# Mutating a nanobody against a bacterial peptidyl-prolyl cis-trans isomerase

Target isomerase: MPAITTDSGLKYEDLTEGAGDEATKGANVVVHYTGWLTDGQKFDSSKDRNEPFSFPLGAGHVIRGWDEGVQGMKVGGVRKLTIPPELGYGVRGAGGVIPPNATLVFEVELLGI

Starting nanobody: EVQLLESGGGLVQPGGSLRLSCAASGRSISTLVVGWFRQAPGKGREFVATIGLSASLTYYGDSVKGRFTISRDNSKNTAYLQMNSLRAEDTAVYYCAASRHVIAISFSEGQVDYWGQGTQVTVSS

Co-folded model of the target and the binder:
Amino acid sequence: MPAITTDSGLKYEDLTEGAGDEATKGANVVVHYTGWLTDGQKFDSSKDRNEPFSFPLGAGHVIRGWDEGVQGMKVGGVRKLTIPPELGYGVRGAGGVIPPNATLVFEVELLGI
Amino acid sequence: EVQLLESGGGLVQPGGSLRLSCAASGRSISTLVVGWFRQAPGKGREFVATIGLSASLTYYGDSVKGRFTISRDNSKNTAYLQMNSLRAEDTAVYYCAASRHVIAISFSEGQVDYWGQGTQVTVSS
């Protein structure tokens, strides 16, 4: 699927389109993910811990780029998110993990709802 | 090995204030989302507040908004919960909690990677 840029500046691309249920606002979604900086440095992965991550979608429990970007995924899908800093950690970054003004790249696999 | 140690609990009159501290060891707090849960007698744990990796990324439970403030001091490896305008219903054991998932701003009990032992807060006239 071609990459899409939304009005917020979020970019997403479905690397694998899922065949299962669609993730909508209010769902408790279960994912695996890996996150990188734009230079290719990995900063986090649920796969490294072999433990999926779950959260209530659209509830502000994750960075805004995730609350927007995971919506519309279907179970079994893999989506690449390119998250501008205003939808992530902004000009301040995050304590030596995320530099200031960082664009974040994620691959998110929706495992279930 | 990450450990979280709460302090600052005690007995306080209604309308009073307390500040809880959560000192971390074994890992820099700068890599953790930190929060507080509380458990009143005979009840399940209730989410209180979280602070993300950035001090400006905070989330509060509805029952404490406007009265409690969560903060962090990475140089002291410590997070704080300032509790103002305390009420009898705030009586509980307060638990520090932390998560390694850097994209989280808030978390449920099941997403917590590290728990403290708890500190008692009692609000009584």

The site includes an aromatic-rich pocket (target Y33, F53, W66, F106), nearby charges (D44, R49, E51) and loops around H61 and G95. The binder's CDR3 reaches into the pocket, with CDR1 and CDR2 alongside. Numbering is sequential along each chain, not by an antibody scheme.

All structures and outcomes here are computed predictions, untested by experiment. Each round mutates the parent sequence, the best design so far, and is compared with it.

## Round 1: L53F and F107Y

Q: How does the binder fare with L53F in CDR2 and F107Y in CDR3?

A: It ranks lower, so the parent stays. Binder L53 rests against target A94 and V97, while F107 has no stable contact. The variant cannot be placed reliably, leaving the cause unclear.

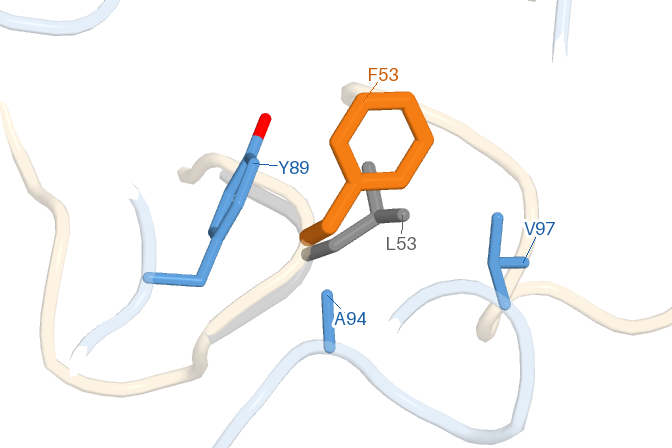
L53F overlaid on the parent's pose near target Y89, A94 and V97, with the old side chain gray, the new orange and target residues blue. In every panel, a dashed line is a polar contact in that particular model; the text goes by what most predictions agree on, which may be fewer bonds.

## Round 2: S56P and I105A

Q: What follows from S56P in CDR2 and I105A in CDR3?

A: The pair is computed to be unfavorable and is dropped. Binder S56 grazes target R92; I105 pairs backbones with target H61 and leans on V62. Proline restricts the loop and alanine offers less hydrophobic surface, but the new pose is too uncertain to implicate either.

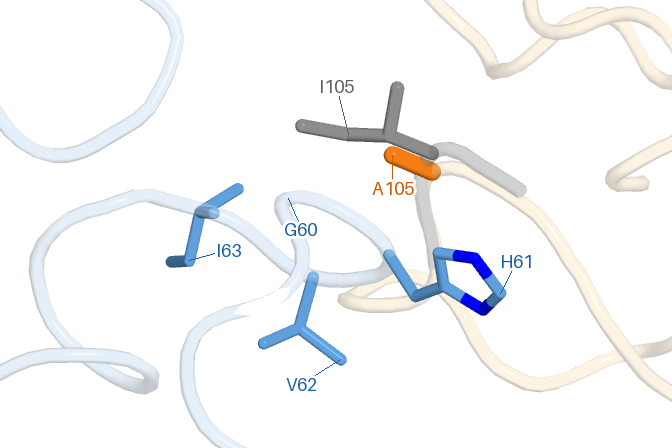
I105A beside target H61, V62 and I63.

## Round 3: R100D and Q111Y

Q: What do R100D and Q111Y do in CDR3?

A: They are expected to reduce affinity and are discarded. Binder R100 lies against the like-charged target R49, so aspartate looks attractive. However, tyrosine also replaces the Q111 amide that hydrogen-bonds to the target S54 backbone. No dependable pose shows which matters.

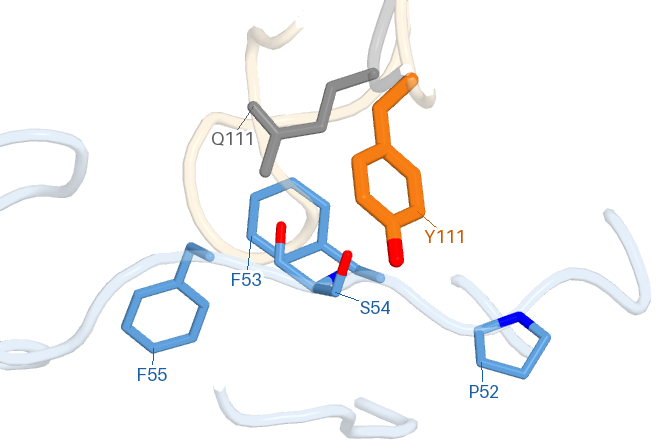
Q111Y overlaid on the parent's pose near target F53 and S54.

## Round 4: H101K and F107G

Q: How do the CDR3 mutations H101K and F107G compare?

A: The parent ranks higher and remains. Binder H101 hydrogen-bonds to target Y33 and R49 and sits against F53. Lysine may suit a neighboring arginine poorly, and glycine may loosen the loop, though the variant's placement is uncertain.

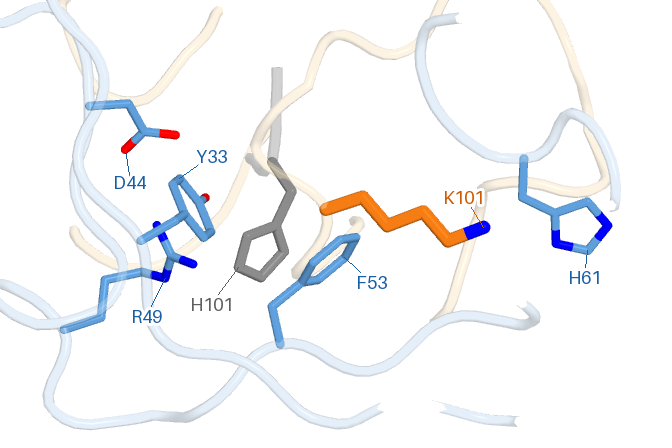
H101K among target Y33, D44, R49 and F53.

## Round 5: S106Y

Q: What happens when S106Y puts a ring into CDR3?

A: The design ranks far higher and becomes the parent sequence. Like serine, binder Y106 pairs backbones with target H61 and packs against it, while binder L53 gains contact with target Y89. The ring plausibly covers H61 better, although the contacts change too little to explain so large a gain.

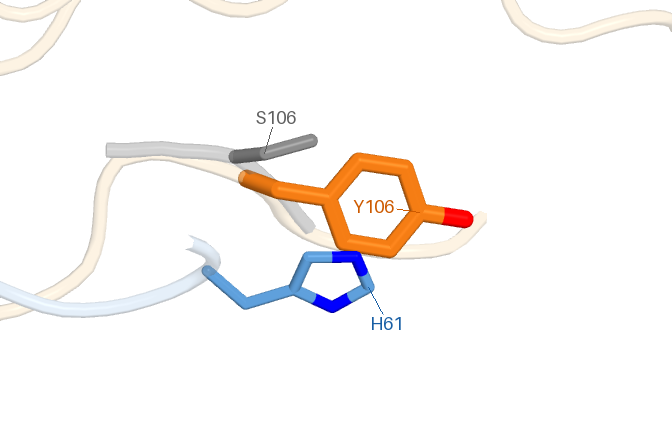
S106Y next to target H61.

## Round 6: R100K and I105W

Q: What is the effect of R100K with I105W in CDR3?

A: Predicted affinity falls sharply, and neither is kept. In this parent, binder R100 forms a salt bridge with target E51, and I105 nestles against target H61 and V62. Lysine preserves the charge, making tryptophan's bulk the likelier problem, but no reliable pose confirms this.

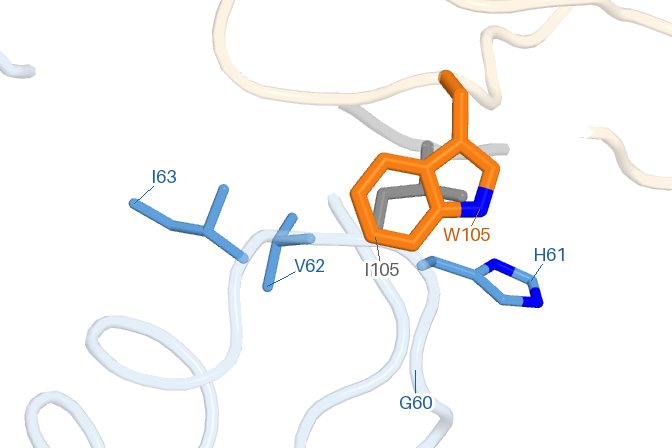
I105W beside target H61, V62 and I63.

## Round 7: H101E

Q: How does an acid fare in CDR3, as H101E?

A: It is computed to be strongly unfavorable and is rejected. Glutamate keeps the hydrogen bond to target Y33 and the contact with F53, and makes a salt bridge with R49. It also sits near target D44, whose repulsion may outweigh that bridge.

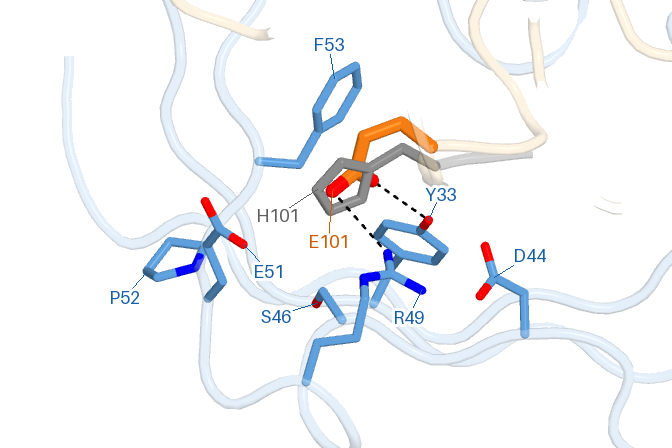
H101E with target Y33, D44, R49 and F53.

## Round 8: L53G and R100L

Q: What comes of L53G in CDR2 and R100L in CDR3?

A: The variant ranks far lower, leaving the parent in place. Binder L53 covers target Y89, A94 and V97, whereas glycine only brushes A94 and G95. Binder L100 still touches target R49, without repulsion, but forfeits the E51 salt bridge. Either loss could dominate, and new contacts from binder S30, S56 and H101 do not compensate.

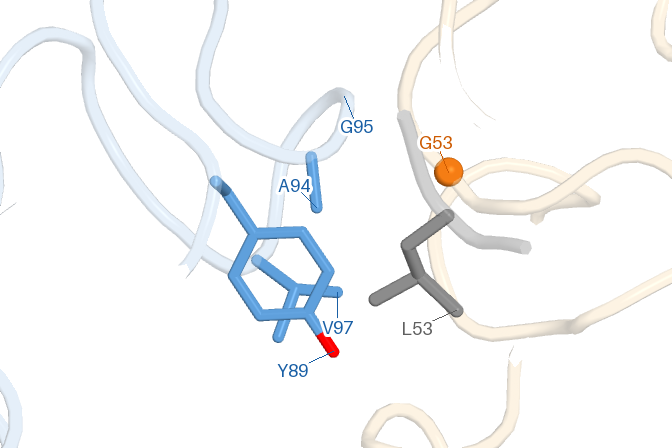
L53G near target Y89, A94, G95 and V97.

## Round 9: V102L and I105V

Q: What results from the conservative CDR3 mutations V102L and I105V?

A: Together they are expected to enhance affinity, and both carry forward. Binder L102 retains backbone hydrogen bonds to target D44 and Y89 but no longer packs against F43. Binder V105 keeps isoleucine's contacts with target H61 and V62. Binder H101 gains target E51, while L53 loses target V97. The loop may sit better, but neither mutation can be credited alone.

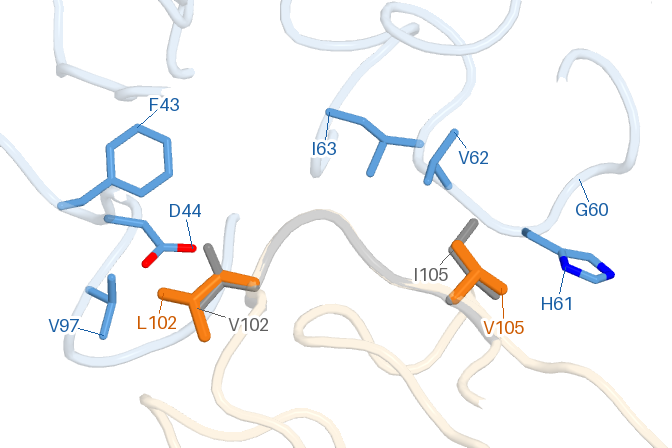
V102L and I105V with target F43, D44, H61 and V62.

## Round 10: Y59H and I103L

Q: Where does the binder rank with Y59H in CDR2 and I103L in CDR3?

A: It ranks far lower and is set aside. Binder Y59 packs against and hydrogen-bonds to target H61, which the shorter histidine hardly reaches. Binder L103 keeps isoleucine's pocket contacts and adds target V62. The contacts point toward Y59H, though leucine's different branching could also matter.

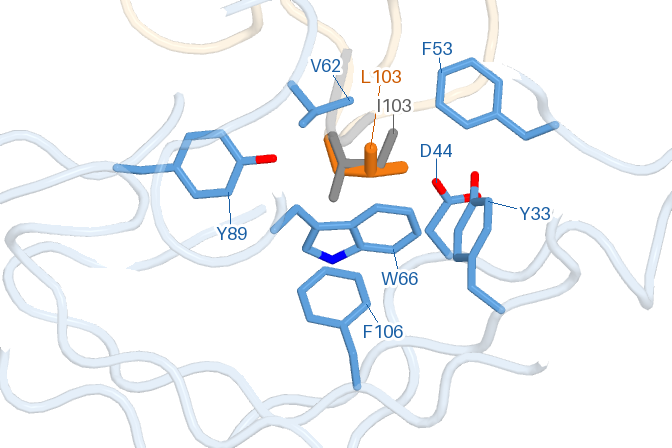
I103L among target Y33, F53, V62, W66 and F106.

## Round 11: S56D

Q: What does S56D do in CDR2?

A: The ranking is essentially unchanged, so the parent stays. Neither serine nor aspartate holds a lasting target contact here, which probably explains the indifference.

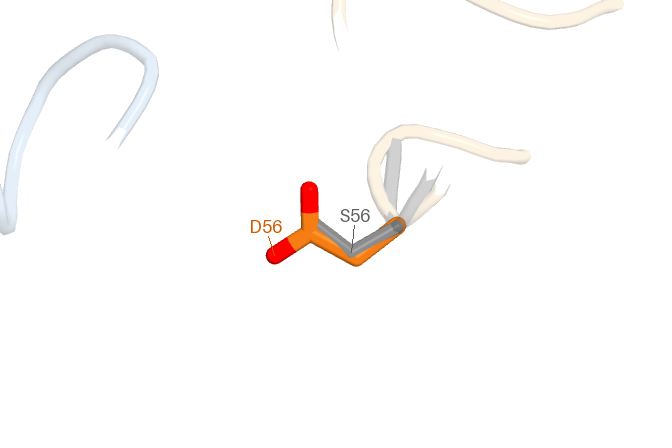
S56D, with no target residue close enough to draw.

## Round 12: I103D

Q: How does I103D affect CDR3?

A: It is expected to reduce affinity greatly and is not adopted. Binder I103 fills the pocket of target Y33, F53, I63, W66 and F106 and pairs backbones with I63. The variant has no trustworthy pose, plausibly because burying a carboxylate among hydrophobic groups is costly.

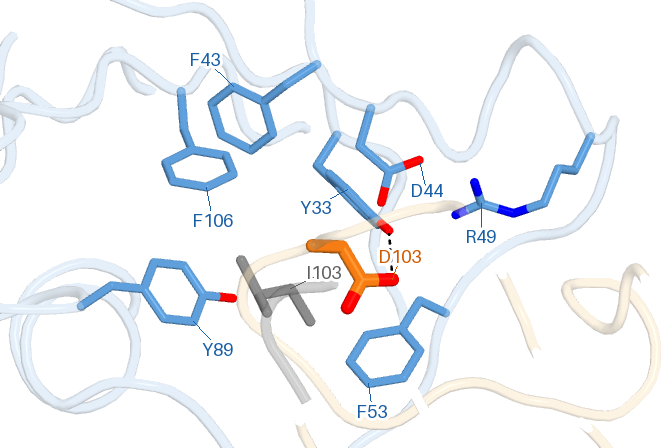
I103D with target Y33, F43, F53 and F106.

## Round 13: L53F and S54Y

Q: What happens with the neighboring CDR2 mutations L53F and S54Y?

A: The pair is computed to be very unfavorable and is dropped. Phenylalanine meets target Y89 and A94 just as leucine does. Serine skims target Y89 and G93, whereas tyrosine leans on R92. Binder I103 gains a backbone hydrogen bond to target Y89, but the binder Y59 hydrogen bond to target H61 and the H101 contact with target E51 vanish. The added bulk may shift the binder.

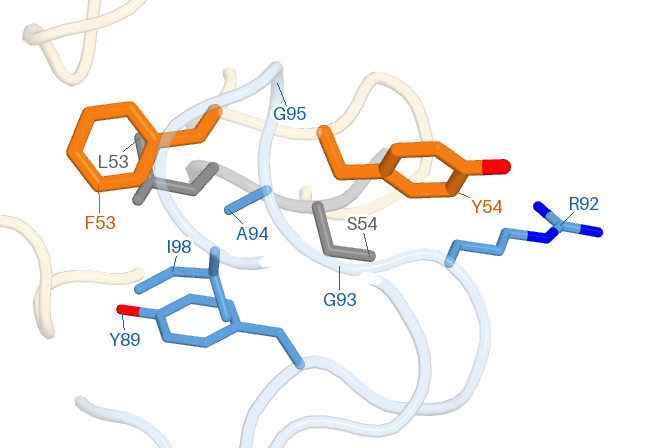
L53F and S54Y near target Y89, R92, G93 and A94.

## Round 14: S30L and D113N

Q: What do S30L in CDR1 and D113N in CDR3 bring?

A: The design ranks about level, and the parent is retained. Binder L30 presses on target G95, which serine only skims. Binder N113 replaces repulsion from target E51 with a hydrogen bond. These apparent gains leave the result unexplained.

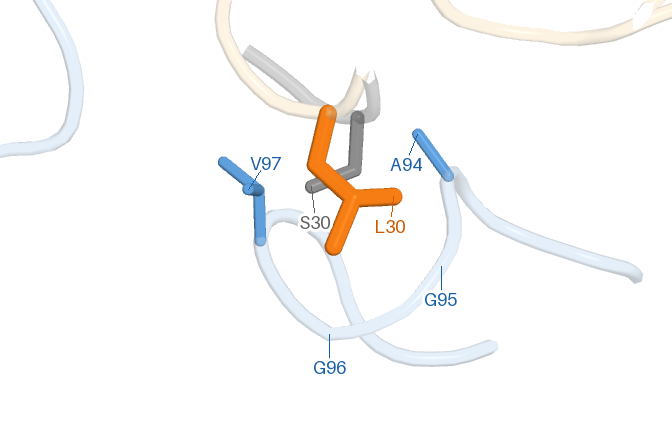
S30L beside target G95, G96 and V97.

## Round 15: S56D and S99I

Q: How does S56D in CDR2 fare alongside S99I in CDR3?

A: The combination ranks higher and becomes the parent sequence. Binder D56 still has no stable contact and was neutral alone, which points to S99I. Unlike serine, isoleucine lightly touches target F53. Binder N74 now hydrogen-bonds to the target G95 backbone and the binder R100 backbone to target R49, while I103 loses target Y33. The benefit may be indirect, through CDR3's shape.

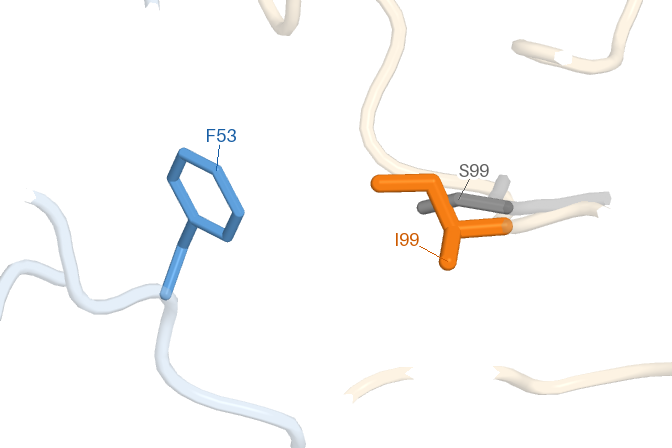
S99I near target F53.

## Round 16: S30N and S54D

Q: What follows from S30N in CDR1 and S54D in CDR2?

A: They are computed to be unfavorable, so the parent stands. Both serines barely meet the target. Binder N30 hydrogen-bonds to the target G95 backbone and packs against G95 and V97; D54 touches target Y89 and, like D56, forms a salt bridge with R92. However, binder N74 loses its bond to G95. That loss, or crowding of the acids, may offset the gains.

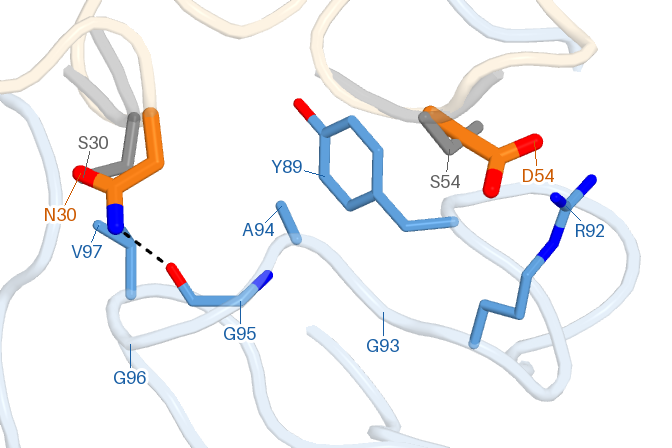
S30N and S54D with target Y89, R92, G95 and V97.

## The resulting design

The best design comes from round 15 and carries S56D, S99I, V102L, I105V and S106Y. It ranks far higher than the start, with a confidently modelled interface.

Final nanobody: EVQLLESGGGLVQPGGSLRLSCAASGRSISTLVVGWFRQAPGKGREFVATIGLSADLTYYGDSVKGRFTISRDNSKNTAYLQMNSLRAEDTAVYYCAAIRHLIAVYFSEGQVDYWGQGTQVTVSS

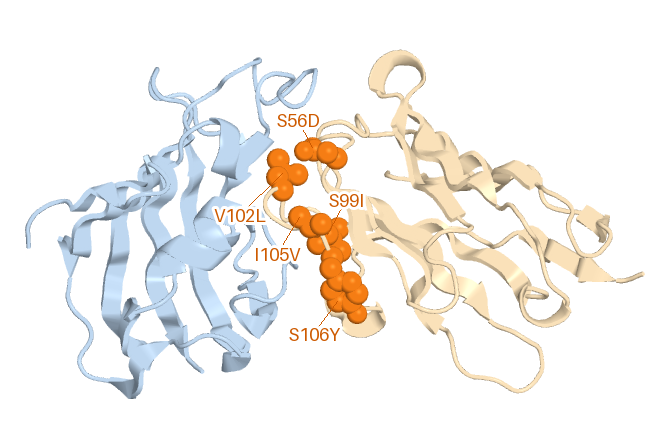
The final complex, with the target pale blue, the binder pale orange and mutated side chains as orange spheres.

## What this target wants

The predictions favor a CDR3 that anchors isoleucine 103 in the aromatic pocket and makes backbone hydrogen bonds from positions 102, 103, 105 and 106. Tyrosine at binder 106, against target H61, gives the clearest gain. Leucine 102 with valine 105 is favored as a pair, and isoleucine probably helps at 99.

Beside the charged patch, the predictions favor keeping binder H101 for hydrogen bonding and R100 for target E51. In CDR2 they favor L53 against target Y89 and A94 and Y59 against H61. Evidence for binder 53, 59 and 100 comes only from paired mutations.

They disfavor acids at binder 101 and 103 and, less certainly, bulky rings at 53, 54 and 105. Extra salt bridges or hydrogen bonds do not by themselves raise predicted affinity.